# Reading a Helical Interface: A Minibinder on a Response Regulator

## The starting design and how it sits

The target is a response regulator from *Herbaspirillum*, possibly a single domain of the full protein. Response regulators are bacterial signaling proteins, typically switched by phosphorylation of an aspartate.

Target sequence: MNPKSAAATILVIEDNVYVRSLLADVFEMEGYGVLQAGQGAEALAIMEDRQVDVILTDLRMPVMDGLTFATAVRADARYRHIPIVLLSATPLTDSRATLKLFSAFLWKPSPLEEIIHTVRQVQLDVSGNLDTGKPAA

The binder is a 64-residue minibinder.

Starting binder sequence: MKSIEELLKELAKKVEETGDEDIYMLYQWLKEIYEKSKRSKRGTRRIRRRLRRMRRAIERLLKQ

In silico complex, binder last:
């Protein structure tokens, strides 16, 4: 039996404990279930056991950075559809393959309202893509 | 317990001293929520709760 969840689950990946804790509180107050990781390898381990609907990740992190993490997510058929929002102080390389890994890009410092809006939009866009496509004619 | 204005001054000073992008982001977020709390004549419980949580987290950071 697959219990229905009323709320989406966000995975927040951020190595700074103070930034991570504040982001978690922000999304809890917005109605999300929140999972936290300090780097990409921990995040992948969480995804093995928990359902994740949207990911917010930093780029530069110890152990496994956001680029390596996003690459692993896109390579795994179980997870490749999950939208990933990048929050970074560092420019991405401009390769087209790299740009395709992420659903949205935000700069540090982005306002909290902008981060919330962007996360919600990418999550809703994926939910809208699950529309049955009923014929209009 | 430090005031929000004192915390903002301390964060700004740390940004000037270190250039730390995470500290700058925390400064901007605290300022954003603080300004929202001042604009509402009745301030919502949600905004005040968020501000209280941010104050405590930032005080712990600055105790370093």
């Amino acid at each position: 039996m697959n219990p229905k969840s009323a709320a989406a689950t966000i995975l927040v990946i951020e190595d700074n404990v103070y930034v991570r804790s504040l982001l978690a509180d922000v999304f809890e107050m917005e109605g999300y279930g929140v999972l936290q990781a300090g780097q990409g390898a921990e995040a992948l381990a969480i995804m093995e056991d928990r359902q994740v609907d949207v990911i917010l990740t930093d780029l530069r992190m110890p152990v496994m950075d956001g680029l390596t993490f996003a690459t692993a997510v896109r390579a795994d058929a179980r997870y490749r559809h999950i939208p990933i929002v990048l929050l970074s102080a560092t420019p991405l390389t401009d390769s087209r393959a790299t740009l395709k890994l992420f659903s949205a890009f935000l700069w540090k410092p982005s306002p909290l309202e902008e981060i919330i809006h962007t996360v919600r939009q990418v999550q809703l866009d994926v939910s809208g893509n699950l529309d049955t496509g009923k014929p209009a004619a | 317990m430090k005031s929000i204005e004192e915390l903002l001054k301390e964060l700004a000073k740390k940004v000037e001293e270190t250039g730390d992008e995470d500290i700058y982001m925390l400064y901007q977020w605290l300022k954003e929520i603080y300004e929202k709390s001042k604009r509402s004549k009745r301030g919502t419980r949600r905004i005040r709760r968020r501000l209280r949580r941010m104050r405590r987290a930032i005080e712990r950071l600055l105790k370093q």

Every structure, rise, fall and tie described here is a computed estimate, not a measurement, and whether any of these designs really binds is unknown.

In the starting model, two binder helices do most of the work. Helix 2 lies against target loop residues K108 to P111 and the helix that follows, with L112, E113 and I115. Its W29 reaches a greasy pocket formed by target V19, L22, L23, L112 and I115. Helix 3 runs beside the target helix from Y18 to M29, where binder R53 pairs with target D25 and binder L61 rests on target Y18. The surface is thus mixed: nonpolar patches, a proline-rich loop, and acidic residues at E14, D15, D25, E28, E30 and E113.

## D22->N with A57->T

The first design changes two binder residues. D22, on helix 2, packs on target N16 and V19, hydrogen-bonds to N16 and forms a salt bridge with K108, but its negative charge also sits close to target E14 and D15. A57, on helix 3, only grazes target Y18.

Predicted affinity rises, and both edits carry forward into the working design. N22 keeps its packing on N16 and V19 but loses the salt bridge, while T57 makes no steady contact with the target. A likely reason is relief of the repulsion from E14 and D15, though the two edits are not tested apart.

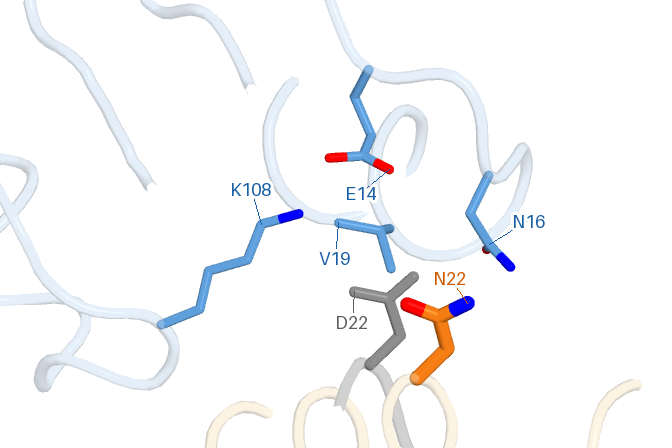
Close-up of D22->N with target residues E14, N16, V19 and K108; the old side chain is gray, the new one orange and the target's residues blue. Throughout, dashed lines are the polar contacts of just the one model drawn; the text follows the consensus of the predictions, so the two can differ.

## L26->A with R53->K

L26 sits on helix 2 and packs on target Y18, V19 and L22. R53, on helix 3, forms a salt bridge with target D25. This design shortens the first to alanine and exchanges the second for lysine, another positive residue.

Predicted affinity falls, so the working design stays as it was. A26 now only brushes L22, and K53 pairs with E28 in place of D25. Since the positive charge still finds an acidic partner, the lost nonpolar surface at position 26 is the likelier cause, but the pairing leaves this unproven.

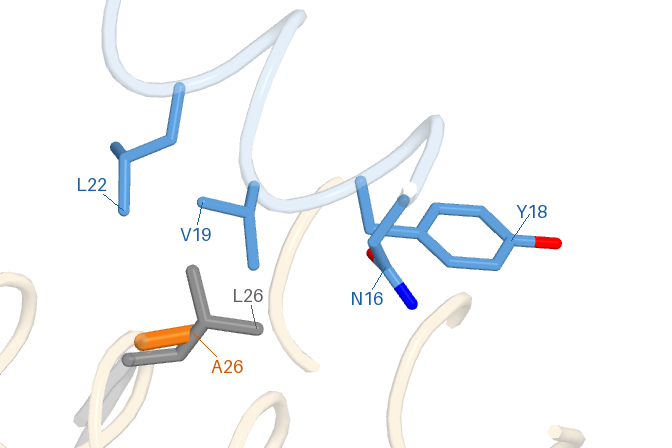
Close-up of L26->A with target residues N16, Y18, V19 and L22.

## K36->G

K36 lies further along helix 2, where its positive charge forms a salt bridge with target E113. Glycine, which has no side chain, replaces it in a single edit.

The prediction is a fall in affinity, and K36 is kept. G36 has no steady contact with the target. Small gains appear elsewhere, with M54 on L22 and T57 on Y18, while L30 loses its packing on L22. The simplest inference is that those gains do not make up for the lost charge pairing with E113.

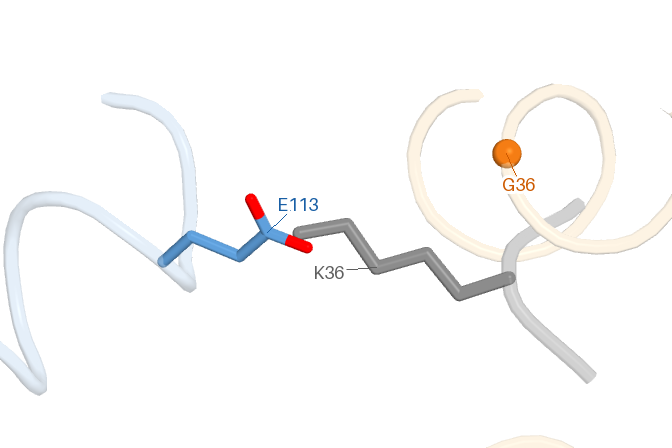
Close-up of K36->G with target residue E113.

## W29->Y with K36->E

W29, near the middle of helix 2, packs on target V19, L22, L23, L87, L112 and I115, and its side chain hydrogen-bonds to the backbone of S110. K36 again pairs with E113. Here tryptophan becomes tyrosine and lysine becomes glutamate.

Predicted affinity falls sharply, and neither edit is kept. Y29 holds L22, L112 and I115 and adds P109, but loses V19, L23, L87 and the hydrogen bond. E36 makes no steady contact. Binder N22 and M25 also lose their packing on V19. Lost nonpolar contact and a reversed charge near E113 could both contribute, and their shares cannot be separated.

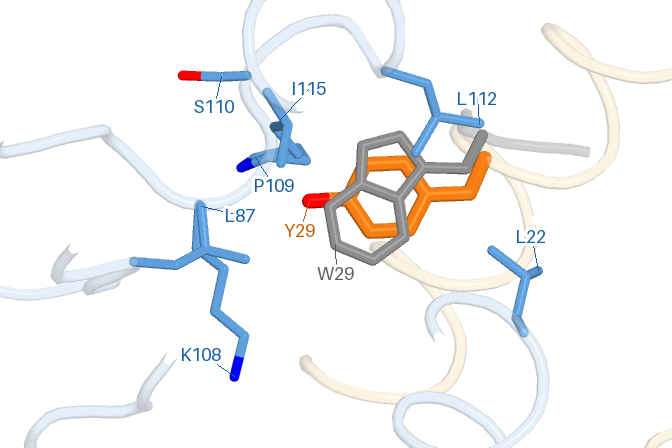
Close-up of W29->Y with target residues L22, L87, K108, P109, S110, L112 and I115.

## W29->F with R50->L

The same tryptophan, with the same contacts, is now exchanged for phenylalanine. Alongside it, R50 on helix 3, which packs on target M29, becomes leucine.

This time predicted affinity rises, and F29 and L50 join the working design. F29 keeps L22, L23, L112 and I115 while giving up V19, L87 and the hydrogen bond to S110. L50 packs on D25, V26 and M29. A nonpolar side chain plausibly suits V26 and M29 better than a charged one, but the gain belongs to the pair.

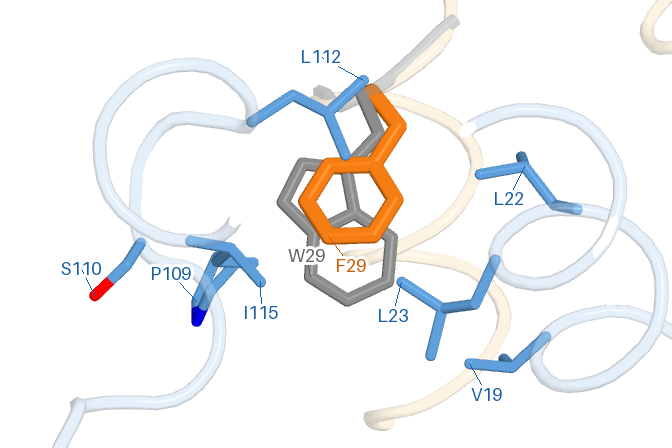
Close-up of W29->F with target residues V19, L22, L23, P109, S110, L112 and I115.

## Y24->L with R53->M

Y24 sits near the start of helix 2 and packs on target P109. R53, on helix 3, packs on D25 and forms salt bridges with both D25 and E28. The edits put leucine at 24 and methionine at 53.

Predicted affinity holds level, and the working design does not change. L24 still packs on P109. M53 loses both salt bridges but packs on D25 and M29. Nonpolar contact with M29 may offset the missing charge pairs, although two edits with opposing effects would look the same.

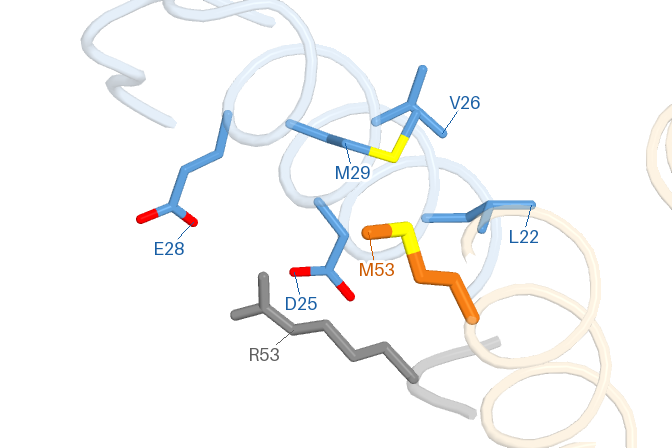
Close-up of R53->M with target residues L22, D25, V26, E28 and M29.

## E21->Y with L50->P

E21, at the start of helix 2, packs on target A89 and forms a salt bridge with R60 inside the binder. L50 is the helix 3 residue packed on D25, V26 and M29. They become tyrosine and proline.

A sharp fall in predicted affinity follows, and both edits are dropped. Y21 keeps A89 and adds P109. P50 touches E28 and M29 but loses D25 and V26, while contacts from M25, Q28 and R46 also disappear. Proline disrupts helices, so the edit at position 50 is the likelier source of harm, though not an isolated one.

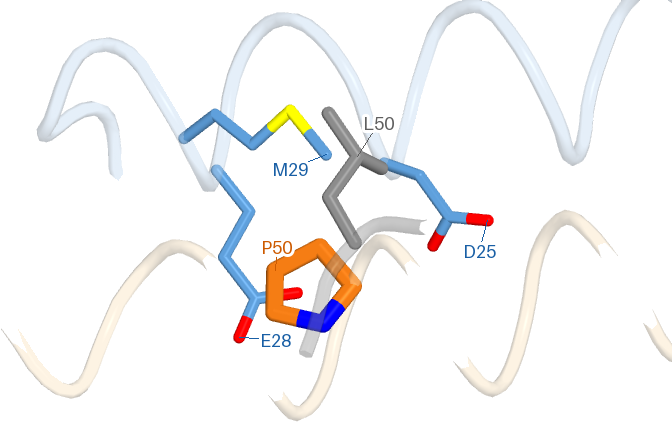
Close-up of L50->P, with the old binder laid onto the new pose, and target residues D25, E28 and M29.

## L61->F

L61, near the end of helix 3, packs on target Y18. Phenylalanine takes its place, with no other edit.

Predicted affinity rises, and F61 enters the working design. The contact is still with Y18 alone, and some contacts elsewhere are lost, including L26 on L22. With no new partner to explain the gain, a reasonable inference is that an aromatic ring suits the aromatic Y18 better than leucine does.

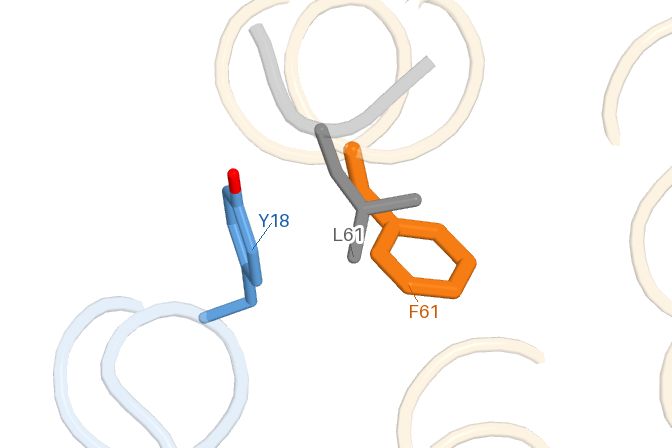
Close-up of L61->F with target residue Y18.

## R46->Y with F61->L

R46, at the start of helix 3, uses its side chain to hydrogen-bond to the backbone of target M29. It becomes tyrosine, while F61, packed on Y18, returns to leucine.

Predicted affinity falls, and both R46 and F61 stay. Y46 packs on M29 and hydrogen-bonds to E30; L61 still touches Y18. Restoring leucine undoes an edit that helped on its own, so that may account for the fall. The effect of tyrosine at 46 remains unsettled.

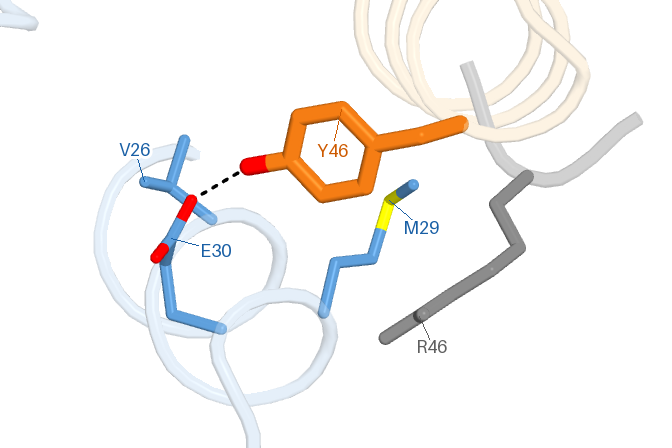
Close-up of R46->Y with target residues V26, M29 and E30.

## E21->T with L26->F

E21 packs on target A89, and L26 packs on Y18 and V19. This design places threonine at 21 and phenylalanine at 26.

The result is a fall in predicted affinity, and the working design keeps E21 and L26. Yet T21 touches both A89 and K108, and F26 adds L22 to Y18 and V19. The one listed loss is N22's packing on N16. These contacts do not explain the result, a reminder that more contacts need not mean a better prediction.

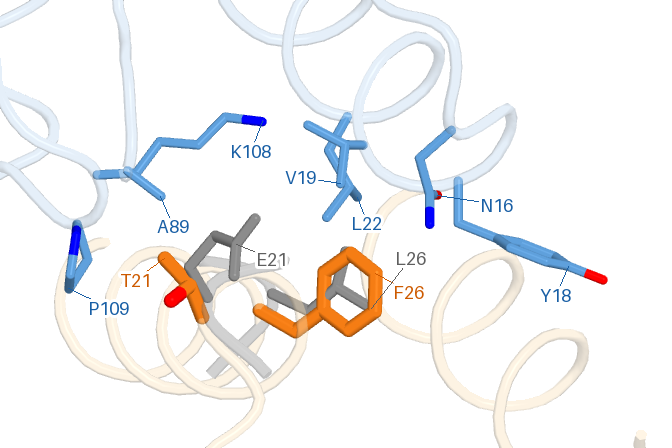
Close-up of L26->F and E21->T with target residues N16, Y18, V19, L22, A89, K108 and P109.

## R60->N

R60 lies on helix 3, at the edge of the interface, where it only grazes target Y18. Asparagine, shorter and uncharged, replaces it.

Predicted affinity is essentially unchanged, and R60 stays. N60 grazes Y18 just as lightly. A residue with so little contact probably has little to lose.

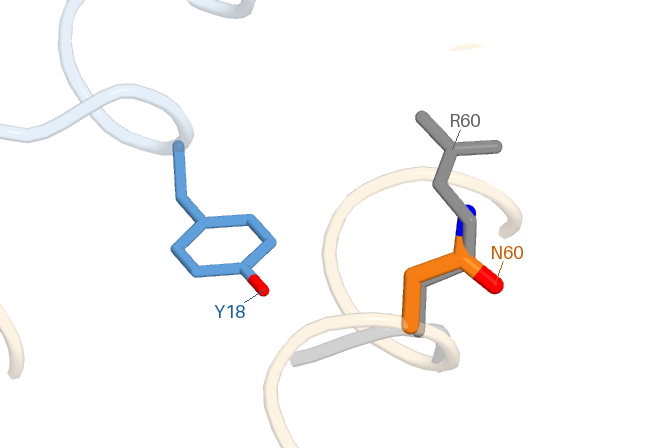
Close-up of R60->N with target residue Y18.

## Q28->M

Q28, on helix 2, lightly touches target S110 and P111. Methionine offers a nonpolar side chain of similar length.

Predicted affinity neither rises nor falls appreciably, so Q28 remains. M28 does pack on P109, S110 and P111, but E32 again has its negative charge close to E113. That like-charge approach may cancel the benefit of the added packing.

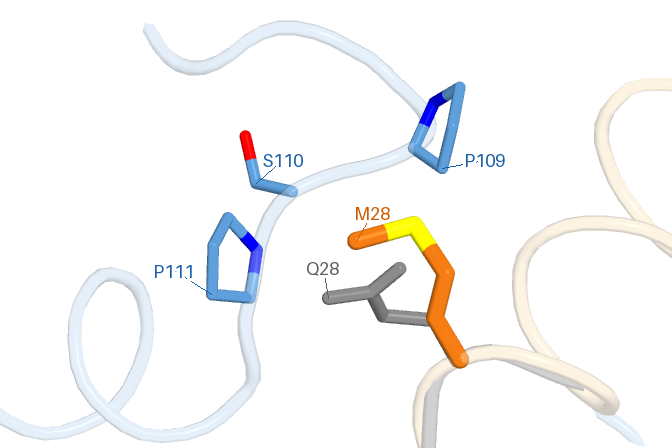
Close-up of Q28->M with target residues P109, S110 and P111.

## Y24->A with L26->M

Two helix 2 positions change again. Y24, packed on target P109, becomes alanine; L26, packed on Y18 and V19, becomes methionine.

Predicted affinity rises, and A24 and M26 are carried forward. Alanine still reaches P109 despite its small size, and M26 packs on Y18, V19 and L22. Methionine's long, nonpolar side chain plausibly suits this patch, but the pair shares the credit.

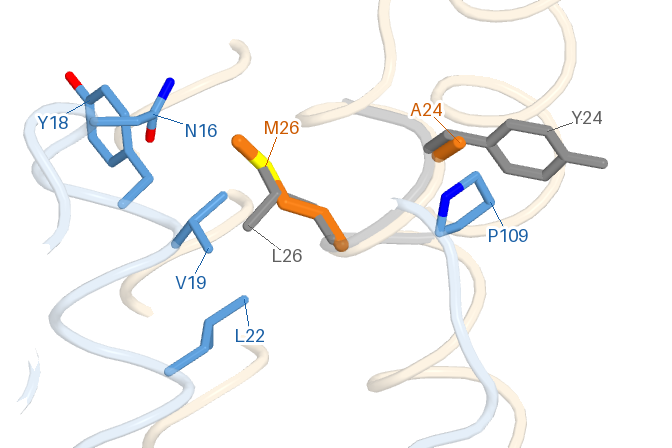
Close-up of L26->M and Y24->A with target residues N16, Y18, V19, L22 and P109.

## F29->M with I47->V

F29 packs on target L22, L23, L112 and I115, while I47 on helix 3 barely meets M29. They become methionine and valine.

Predicted affinity stays about the same, and the working design is retained. M29 of the binder gains target V19 but loses I115, and V47 still barely meets the target's own M29. One nonpolar side chain replaces another at each site, which fits the small effect.

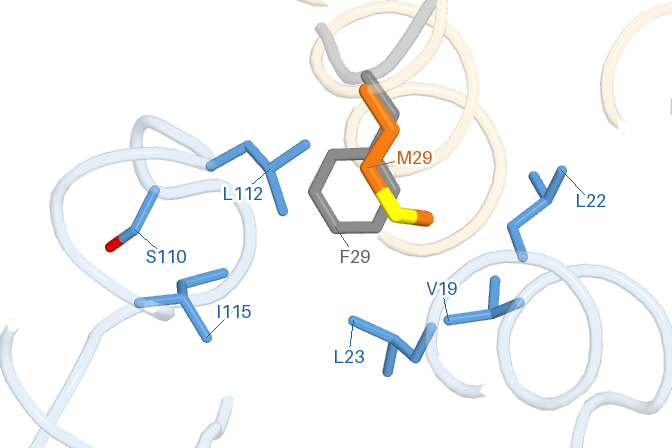
Close-up of F29->M with target residues V19, L22, L23, S110, L112 and I115.

## A24->M with E32->R

A24 packs on target P109. E32, on helix 2, packs on P111 and L112, and its side chain hydrogen-bonds to the backbone of L112 and E113. The edits are methionine at 24 and arginine at 32.

There is no clear change in predicted affinity, and neither edit is adopted. M24 still packs on P109. R32 gives up the backbone hydrogen bonds and forms a salt bridge with E113. One polar interaction seems to stand in for another.

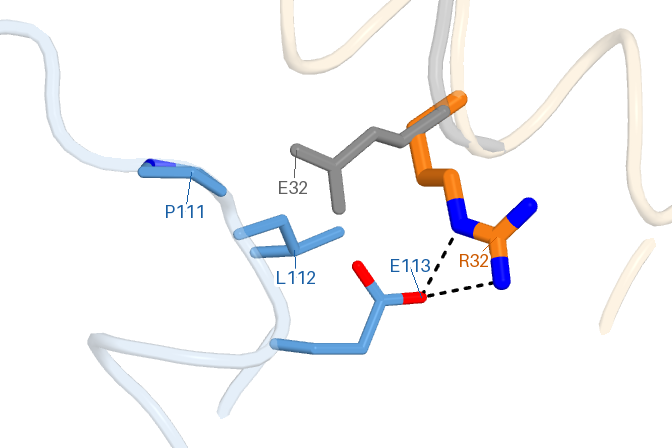
Close-up of E32->R with target residues P111, L112 and E113.

## I33->F with L50->R

I33, on helix 2, packs on target L112. L50 packs on D25, V26 and M29. Phenylalanine replaces the first and arginine the second.

Predicted affinity falls sharply, and the working design stands. F33 adds M29 to L112, and R50 forms salt bridges with D25 and E28 but no longer packs on V26. E32 loses its hydrogen bond to the backbone of E113, and R53 loses its packing on D25. The new charge pairs may not repay the lost nonpolar contact, though F33 could also contribute.

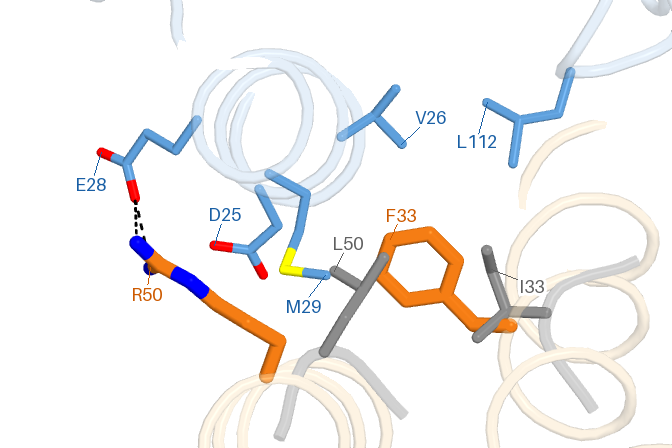
Close-up of L50->R and I33->F with target residues D25, V26, E28, M29 and L112.

## The final design

The overall best is the working design from the Y24->A and L26->M step. It differs from the start by D22->N, Y24->A, L26->M, W29->F, R50->L, A57->T and L61->F, and its predicted affinity is far higher than the starting design's.

Final binder sequence: MKSIEELLKELAKKVEETGDENIAMMYQFLKEIYEKSKRSKRGTRRIRRLLRRMRRTIERFLKQ

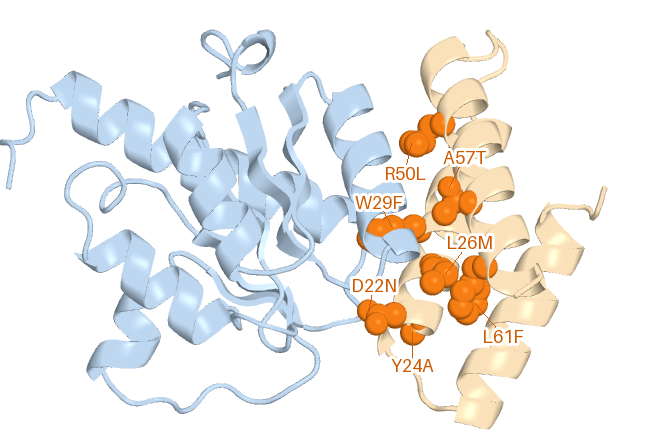
The whole final complex, with the target pale blue, the binder pale orange and the side chains that differ from the start shown as orange spheres.

## What this target wants from a binder

The predictions favor a nonpolar core on helix 2. Position 29 suits phenylalanine or methionine against L22, L23 and L112; the tyrosine design fares far worse, but it also reverses the charge at 36. Position 26 favors methionine over leucine, while the alanine and phenylalanine designs fall, all in paired edits. At 24, alanine suffices against P109, and larger side chains show no clear advantage.

On helix 3, position 50 favors leucine beside V26 and M29; proline and arginine both appear in sharply weaker designs. Position 61 favors phenylalanine against Y18, the best-isolated gain here.

Charge needs matching to place. Lysine at 36 is favored opposite E113, and asparagine at 22 appears to suit the ground between acidic E14 and D15 and basic K108. Position 53 tolerates methionine in one pairing, so its salt bridge looks helpful but not clearly essential. Position 32 accepts either glutamate or arginine, each with its own polar contacts.

The predictions advise against shrinking the side chain at 26, breaking helix 3 at 50, or removing the positive charge at 36. They also caution against counting contacts alone: the phenylalanine at 26 gains a neighbor, yet its design is predicted to bind less well.